User: The target is a MoaD family protein from unclassified Candidatus Bathyarchaeota.

Target sequence: MGEKDTLRVKVRYFTTLRELAGRAEEELVIKEGSTLADLIEEVASKYGKEAREYLYHRGKLERAYQAVYFLINGKNSKVLSGLKTRLRDGDVVAIIPPIGGGELEHGASSSPGKTAL

Starting antibody Fv, with heavy (HC) and light (LC) chains each numbered sequentially: VH: DVQLQESGPSLVKPSQTLSLTCSVTGDSVSNGAWSWIRKFPGNRLEYMGYVSVTGLTFYNPSLKSRISITRDTSKNQYYLDLNSVTTEDTATYYCANHGGDYWGQGTLVTVSA VL: DIVLTQSPATLSVTPGNSVSLSCRASQSVVDNLHWYQQKSHESPRLLIKYTSTLLSGIPSRFSGSGSGTDFTLSINSVETEDFGMYFCQQSRLPNRTFGGGTKLEIK

Backbone model:
């Protein structure tokens, strides 16, 4: 009885990824010992080429990590162990588009969408 | 697009280790997760296991003491080792990506004395 | 383990007619149910992922439906190229499992 060799993780989607997934959140069941990188691969495998390109910059996981934010229980994964952060049962992972929060370019050319959000 | 190809022996004796290679082209083996699946005579498919993007492995519990899945990123290959084979391990072996979109052509392995 | 039971084991159909193939899971897989086709001497081909998402290049006569434990693959107006084996597969758990298959053959 009891715990299988698995974790239950809730994943929350926003903006582009929410549209590609067709849902705001879902529960995934992954193997114990899985990291954030493993979770990202599960999501990429589920939602097809466009989601994969969103999550992996040109097919490379490390570049995707710089393109979006991954929060684990509200904490930026960069202040944890980044892509190597081990997930725990009940974790909530939010995949958040790059929001141009504290860095606004006054009057300069604004790139549509990507940095301004 | 990604292409996968199995290679290895077509005949293995009982009690030996079955060792197969999957060669991956069109993407780095370090950028994905990769699986082994086999098809028995009689059209039954069995998922054997996978190696994750970070090298974490999952093995089918029916095989866990006998199976090893490893990868070599410098050769862009991943491998299946199945120890202590019997005639019941006779099957067509496939490599595939984790999402199941890309499969190798399959290789028949016969276990016979 | 999640056991997937496919029925019928064999389905004979005249080209042009429509068919439905059933896959029943021993416990809920939510929407994590996929359909593969395998013709003689070929590798399995993913047709539908996550219950109803048709893969690029798969004819629109294929569709999938269901949820939880009961899933259906439908083929509207079967063509001669559709004959072969069909397998469901669940990915709800790391221990992926396949159904026993349905053979679609010409009547």

Advisor: All structures and effects on binding here are computed from a model of the interface, not measured.

User: The first trial changes L to F at HC position 56 and R to F at LC position 96. What happens?

Advisor: The modelled interface deteriorates sharply. In the starting design, HC L56 in CDR-H2 rests against target K31, G33 and S34, while LC R96 in CDR-L3 forms a salt bridge with target E42. The variant cannot be placed reliably on the target. Phenylalanine cannot replace that charge pairing, but this trial cannot divide the blame between the edits. The starting design remains the parent.

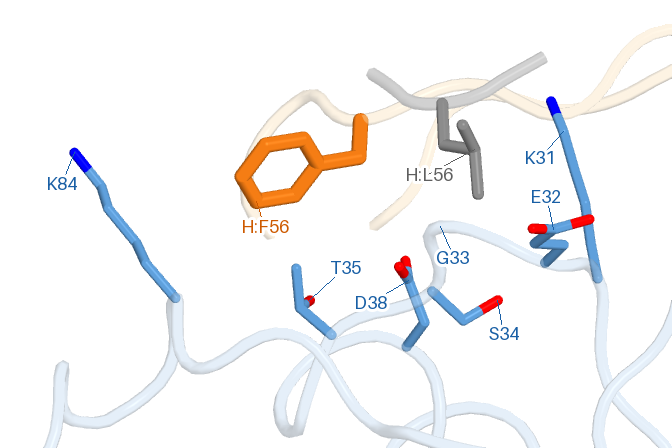
HC L to F at position 56 near target K31, G33 and S34, with the old side chain gray, the new one orange and target residues blue. Dashes in these pictures mark polar contacts in a single prediction; the discussion ignores those that don't recur across predictions.

User: What about L to F at HC position 56 alone?

Advisor: It is predicted to bind much more weakly, so the parent stays. HC F56 keeps target K31 and G33 but loses S34. The backbone of HC T57 gains a hydrogen bond to target K31, while HC T54 stops packing against target D38. The broad, rigid ring probably fits this target loop less well than leucine and disturbs its neighbours.

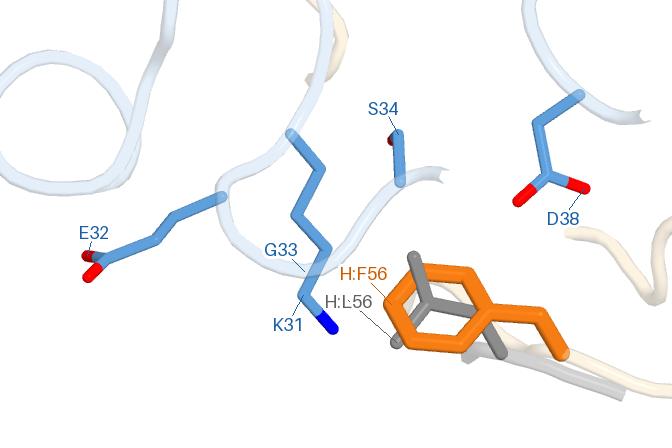
HC L to F at position 56, with target K31, G33, S34 and D38.

User: And Y to L at HC position 50?

Advisor: This is expected to be a weaker binder, and it is dropped. HC Y50 in CDR-H2 only grazes target K31, and leucine makes no lasting contact, although HC V53 picks up target L61. So small a loss hardly explains the result; the ring may help support the binding loops.

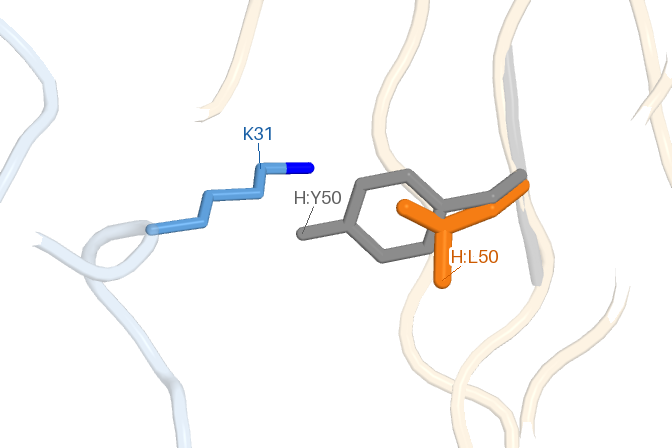
HC Y to L at position 50, with target K31.

User: How do T to S at HC position 54 and T to A at HC position 57 fare together?

Advisor: The modelled interface improves, and this becomes the parent. Both edits lie in CDR-H2. HC T54 packs against target D38 and hydrogen-bonds to it; serine keeps the hydrogen bond and adds another through its backbone, and the backbone of HC V53 joins in. HC position 57 just brushes target K31 either way. Removing threonine's methyl group may let the loop settle around the helix's aspartate, though neither edit is tested alone.

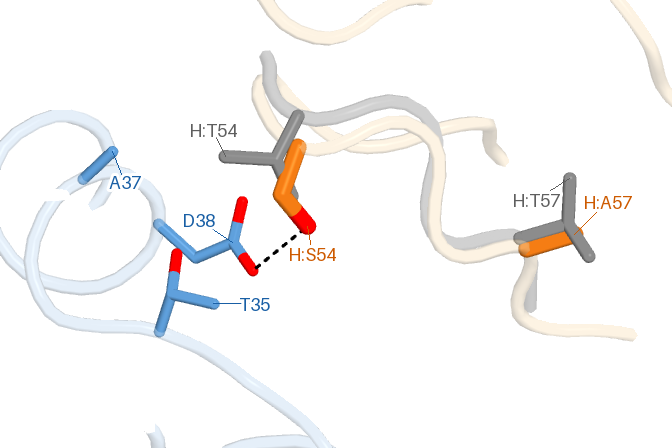
HC T to S at position 54 and T to A at position 57, with target T35, A37 and D38.

User: What does P to E at LC position 94 do?

Advisor: The design is predicted to bind far worse and is set aside. LC P94 in CDR-L3 lies against target T6, V29, I30 and K31. Glutamate retains only K31, packing against it and hydrogen-bonding to its backbone, and LC R92 loses its hydrogen bond to the backbone of target E27. Proline's compact, nonpolar ring probably both suits these strands and holds the loop in shape.

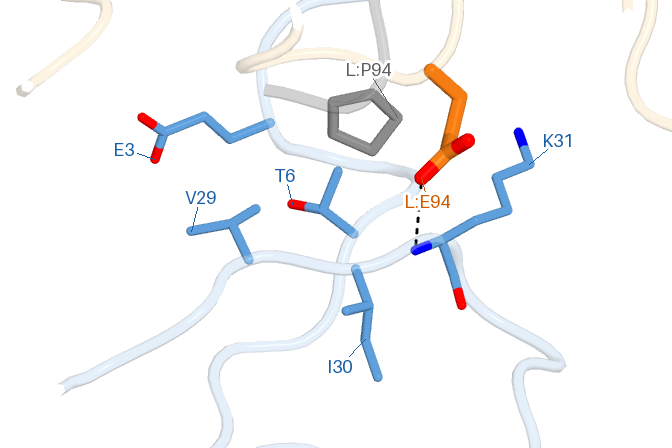
LC P to E at position 94, with target T6, V29, I30 and K31.

User: Next is A to H at HC position 33.

Advisor: This is predicted to bind more tightly and takes over as the parent. HC A33 in CDR-H1 scarcely reaches target E41, whereas histidine packs against both D38 and E41. It seems to fill spare room along the helix with a polar ring that suits acidic neighbours.

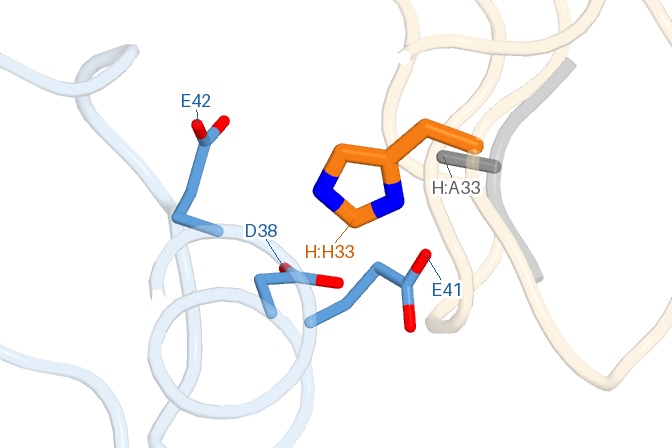
HC A to H at position 33, with target D38, E41 and E42.

User: And L to I at LC position 93?

Advisor: Predicted binding is essentially unchanged, so leucine stays. Both side chains pack against target V29 from CDR-L3, suggesting that this hydrophobic contact tolerates either branching pattern.

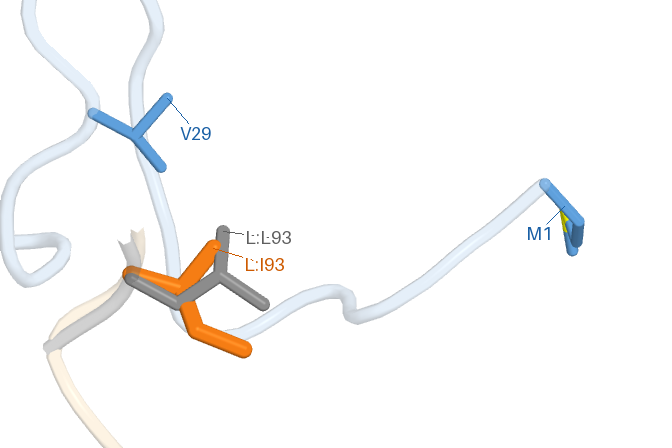
LC L to I at position 93, with target M1 and V29.

User: This trial combines N to F at HC position 31, F to Y at HC position 58, G to S at HC position 99 and Y to Q at LC position 50. What is the result?

Advisor: The combination is expected to be a stronger binder, and all four edits carry forward. HC N31 lightly touches target E41 and R52, while phenylalanine finds no stable partner. HC position 58 packs against target K31 with either ring. In CDR-H3, HC S99 reaches target S45, where glycine has no persistent contact.

In CDR-L2, LC Q50 packs against target K46 as tyrosine does, and two hydrogen bonds appear nearby: LC N32 to target K46, and LC K49 to the backbone of target S45. A closer fit at this end of the helix is plausible, but this trial cannot credit any single edit.

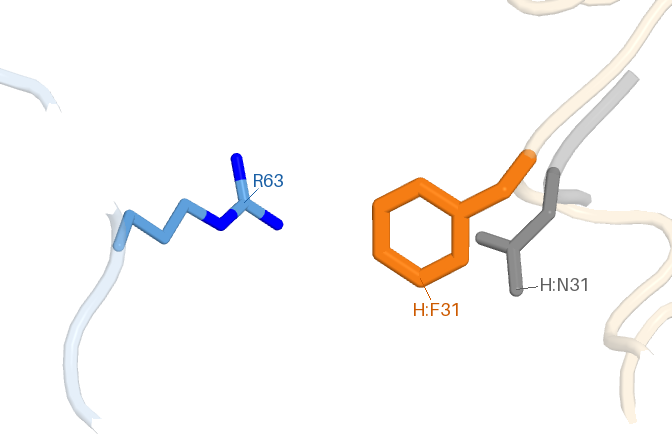
HC N to F at position 31, with target R63.

User: What about four HC edits: G to Y at position 32, S to E at position 52, S to F at position 54 and Y to F at position 58?

Advisor: The modelled interface deteriorates severely, and the parent stands. In the parent, HC S52 and S54 hydrogen-bond to target D38, HC G32 skims target E41, and HC Y58 lies against target K31. The variant has no dependable pose. Swapping both hydroxyls beside an aspartate for a negative charge and a bulky ring is a likely cause, though the edits are not separated.

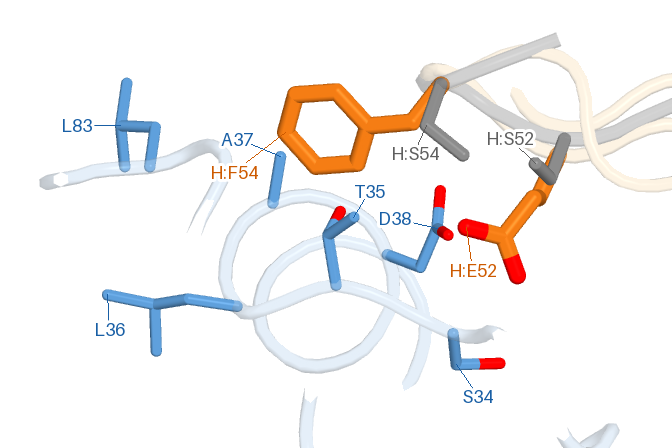
HC S to F at position 54 and S to E at position 52, overlaid on the parent's pose, with target S34, T35, A37 and D38.

User: And S to P at HC position 28 with G to S at HC position 32?

Advisor: The pair is predicted to bind about as well as the parent and is not kept. Both lie in CDR-H1, where HC position 28 makes no sustained contact with either residue. HC S32 turns glycine's faint contact with target E41 into a hydrogen bond, which may merely replace one with water.

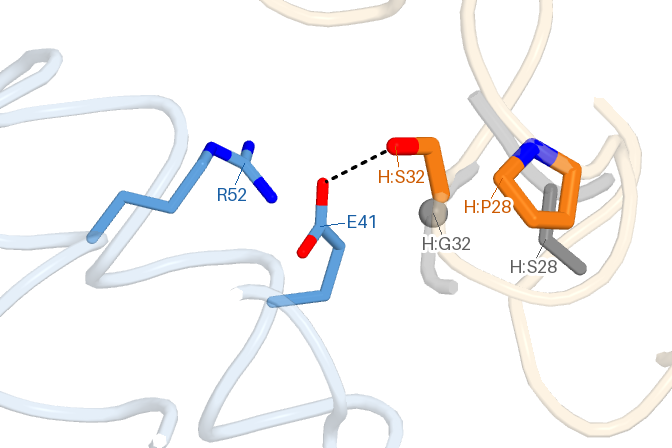
HC G to S at position 32 and S to P at position 28, with target E41 and R52.

User: How does V to H at HC position 53 turn out?

Advisor: It is predicted to bind worse, so valine stays. HC V53 packs against target E41 and hydrogen-bonds to D38 through its backbone. Histidine touches target A37, E41 and Y56, and HC H33 gains a hydrogen bond to target E42, but the backbone bond to D38 disappears. The larger side chain may nudge CDR-H2 off the aspartate.

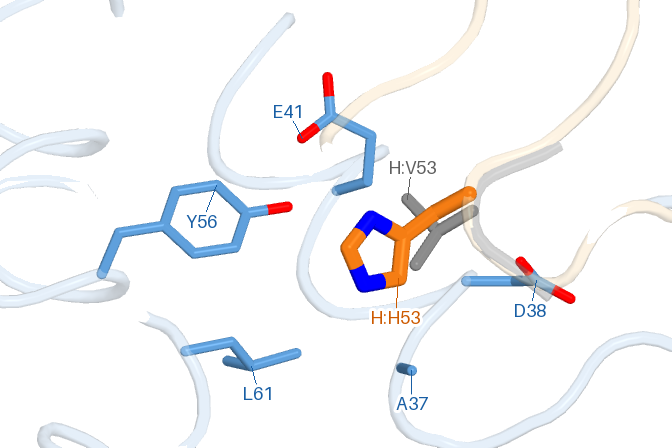
HC V to H at position 53, with target A37, D38, E41 and Y56.

User: What about L to E at LC position 55?

Advisor: The modelled interface holds level, and the parent is retained. Neither residue at this CDR-L2 position engages the target consistently, which probably explains why the added charge matters little.

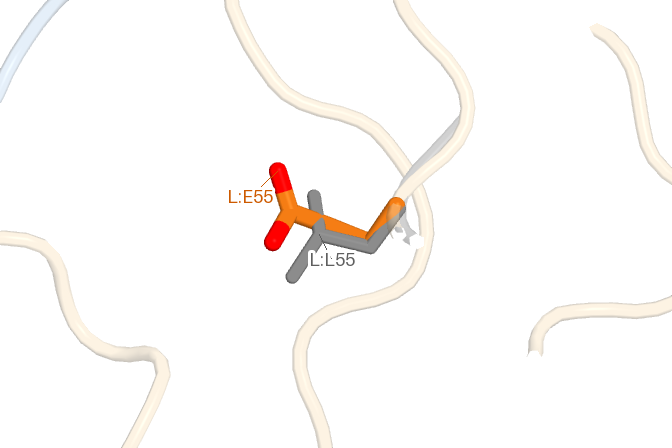
LC L to E at position 55, with no target residue near enough to draw.

User: And reverting Q to Y at LC position 50?

Advisor: The reversion is predicted to bind more weakly, so glutamine stays. Both residues pack against target K46. With tyrosine, LC D31 gains a salt bridge to that lysine, but the hydrogen bonds from LC N32 to target K46 and from LC K49 to the target S45 backbone vanish. This isolates one of the four edits adopted together: the slimmer glutamine helps, apparently by letting its neighbours reach the helix.

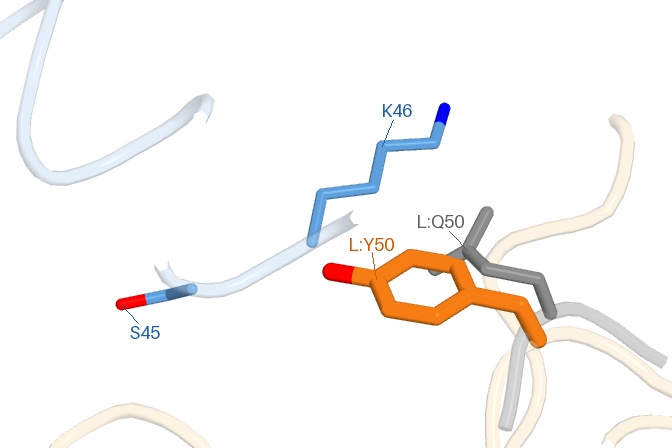
LC Q to Y at position 50, with target S45 and K46.

User: What does F to D at HC position 31 do?

Advisor: Expected binding stays about the same, and the edit is not adopted. HC F31 has no regular partner, while aspartate brushes target E41, R52, Y56, G59, K60 and L61. HC V53 also gains packing against target L61, and HC P61 against target M1. These peripheral contacts appear to add little.

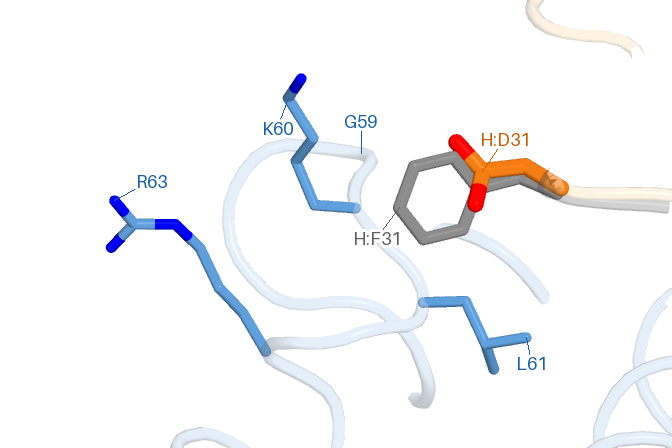
HC F to D at position 31, with target G59, K60, L61 and R63.

User: Now take these HC edits: F to E at position 31, G to A at position 32, V to F at position 53 and Y to F at position 58.

Advisor: The variant is expected to be a much weaker binder, leaving the parent in place. In the parent, HC F31 and G32 have little or no contact, HC V53 engages target D38 and E41, and HC Y58 meets target K31. No trustworthy pose emerges for the variant. Crowding at HC position 53 would fit the histidine result, but the other edits could contribute.

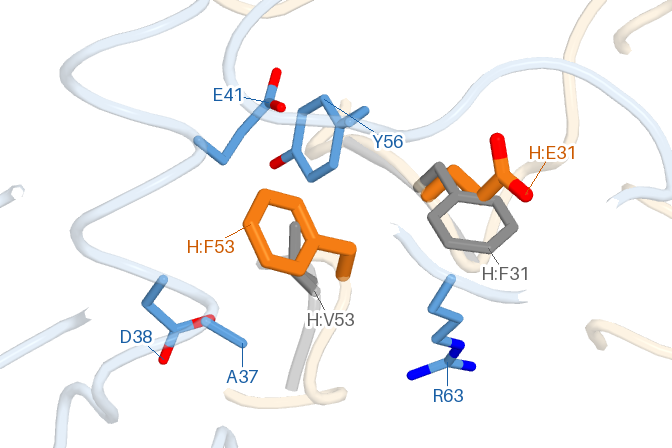
HC V to F at position 53 and F to E at position 31, overlaid on the parent's pose, with target A37, D38, E41 and Y56.

User: Which design is best overall, and what does this target want?

Advisor: The best is the parent from the eighth trial, carrying HC F31, H33, S54, A57, Y58 and S99, and LC Q50. It is predicted to bind far better than the starting design, with a confidently modelled interface.

Its sequence is: VH: DVQLQESGPSLVKPSQTLSLTCSVTGDSVSFGHWSWIRKFPGNRLEYMGYVSVSGLAYYNPSLKSRISITRDTSKNQYYLDLNSVTTEDTATYYCANHSGDYWGQGTLVTVSA VL: DIVLTQSPATLSVTPGNSVSLSCRASQSVVDNLHWYQQKSHESPRLLIKQTSTLLSGIPSRFSGSGSGTDFTLSINSVETEDFGMYFCQQSRLPNRTFGGGTKLEIK

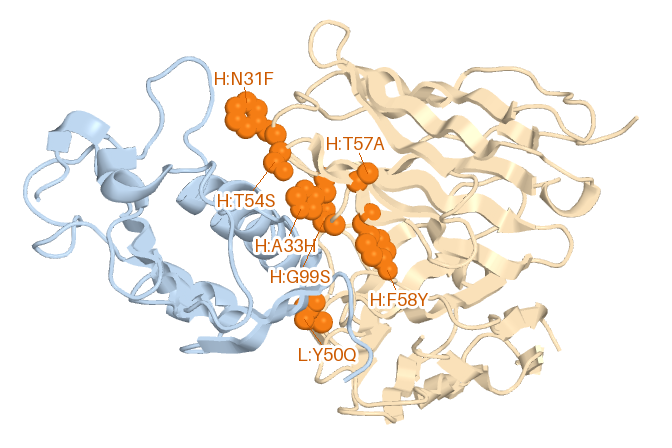
The whole final complex, with the target pale blue, the binder pale orange and side chains that differ from the start as orange spheres.

The predictions favor a close, polar fit along the target helix. Target D38 takes hydrogen bonds from small hydroxyl residues at HC positions 52 and 54 and from the backbone beside them, with compact HC V53 between. HC H33 covers target D38 and E41, and HC H98 hydrogen-bonds to target E42. At target S45 and K46, the model prefers glutamine at LC position 50, with LC N32 and K49 supplying hydrogen bonds and HC S99 packing alongside.

On the target's strands and adjoining loop, the predictions favor modest nonpolar side chains: LC P94 against T6, V29 and I30, leucine or isoleucine at LC position 93 against V29, and HC L56 against K31 and G33. Aromatic HC Y58 also meets target K31. Salt bridges complete the interface, joining LC R92 to target E27, LC D31 to target R23 and HC K64 to target D5.

The predictions disfavor rings at HC positions 53 and 56, leucine at HC position 50, tyrosine at LC position 50 and glutamate at LC position 94. Above all, they favor keeping the hydrogen bonds to target D38, S45 and K46 over adding contacts at the rim.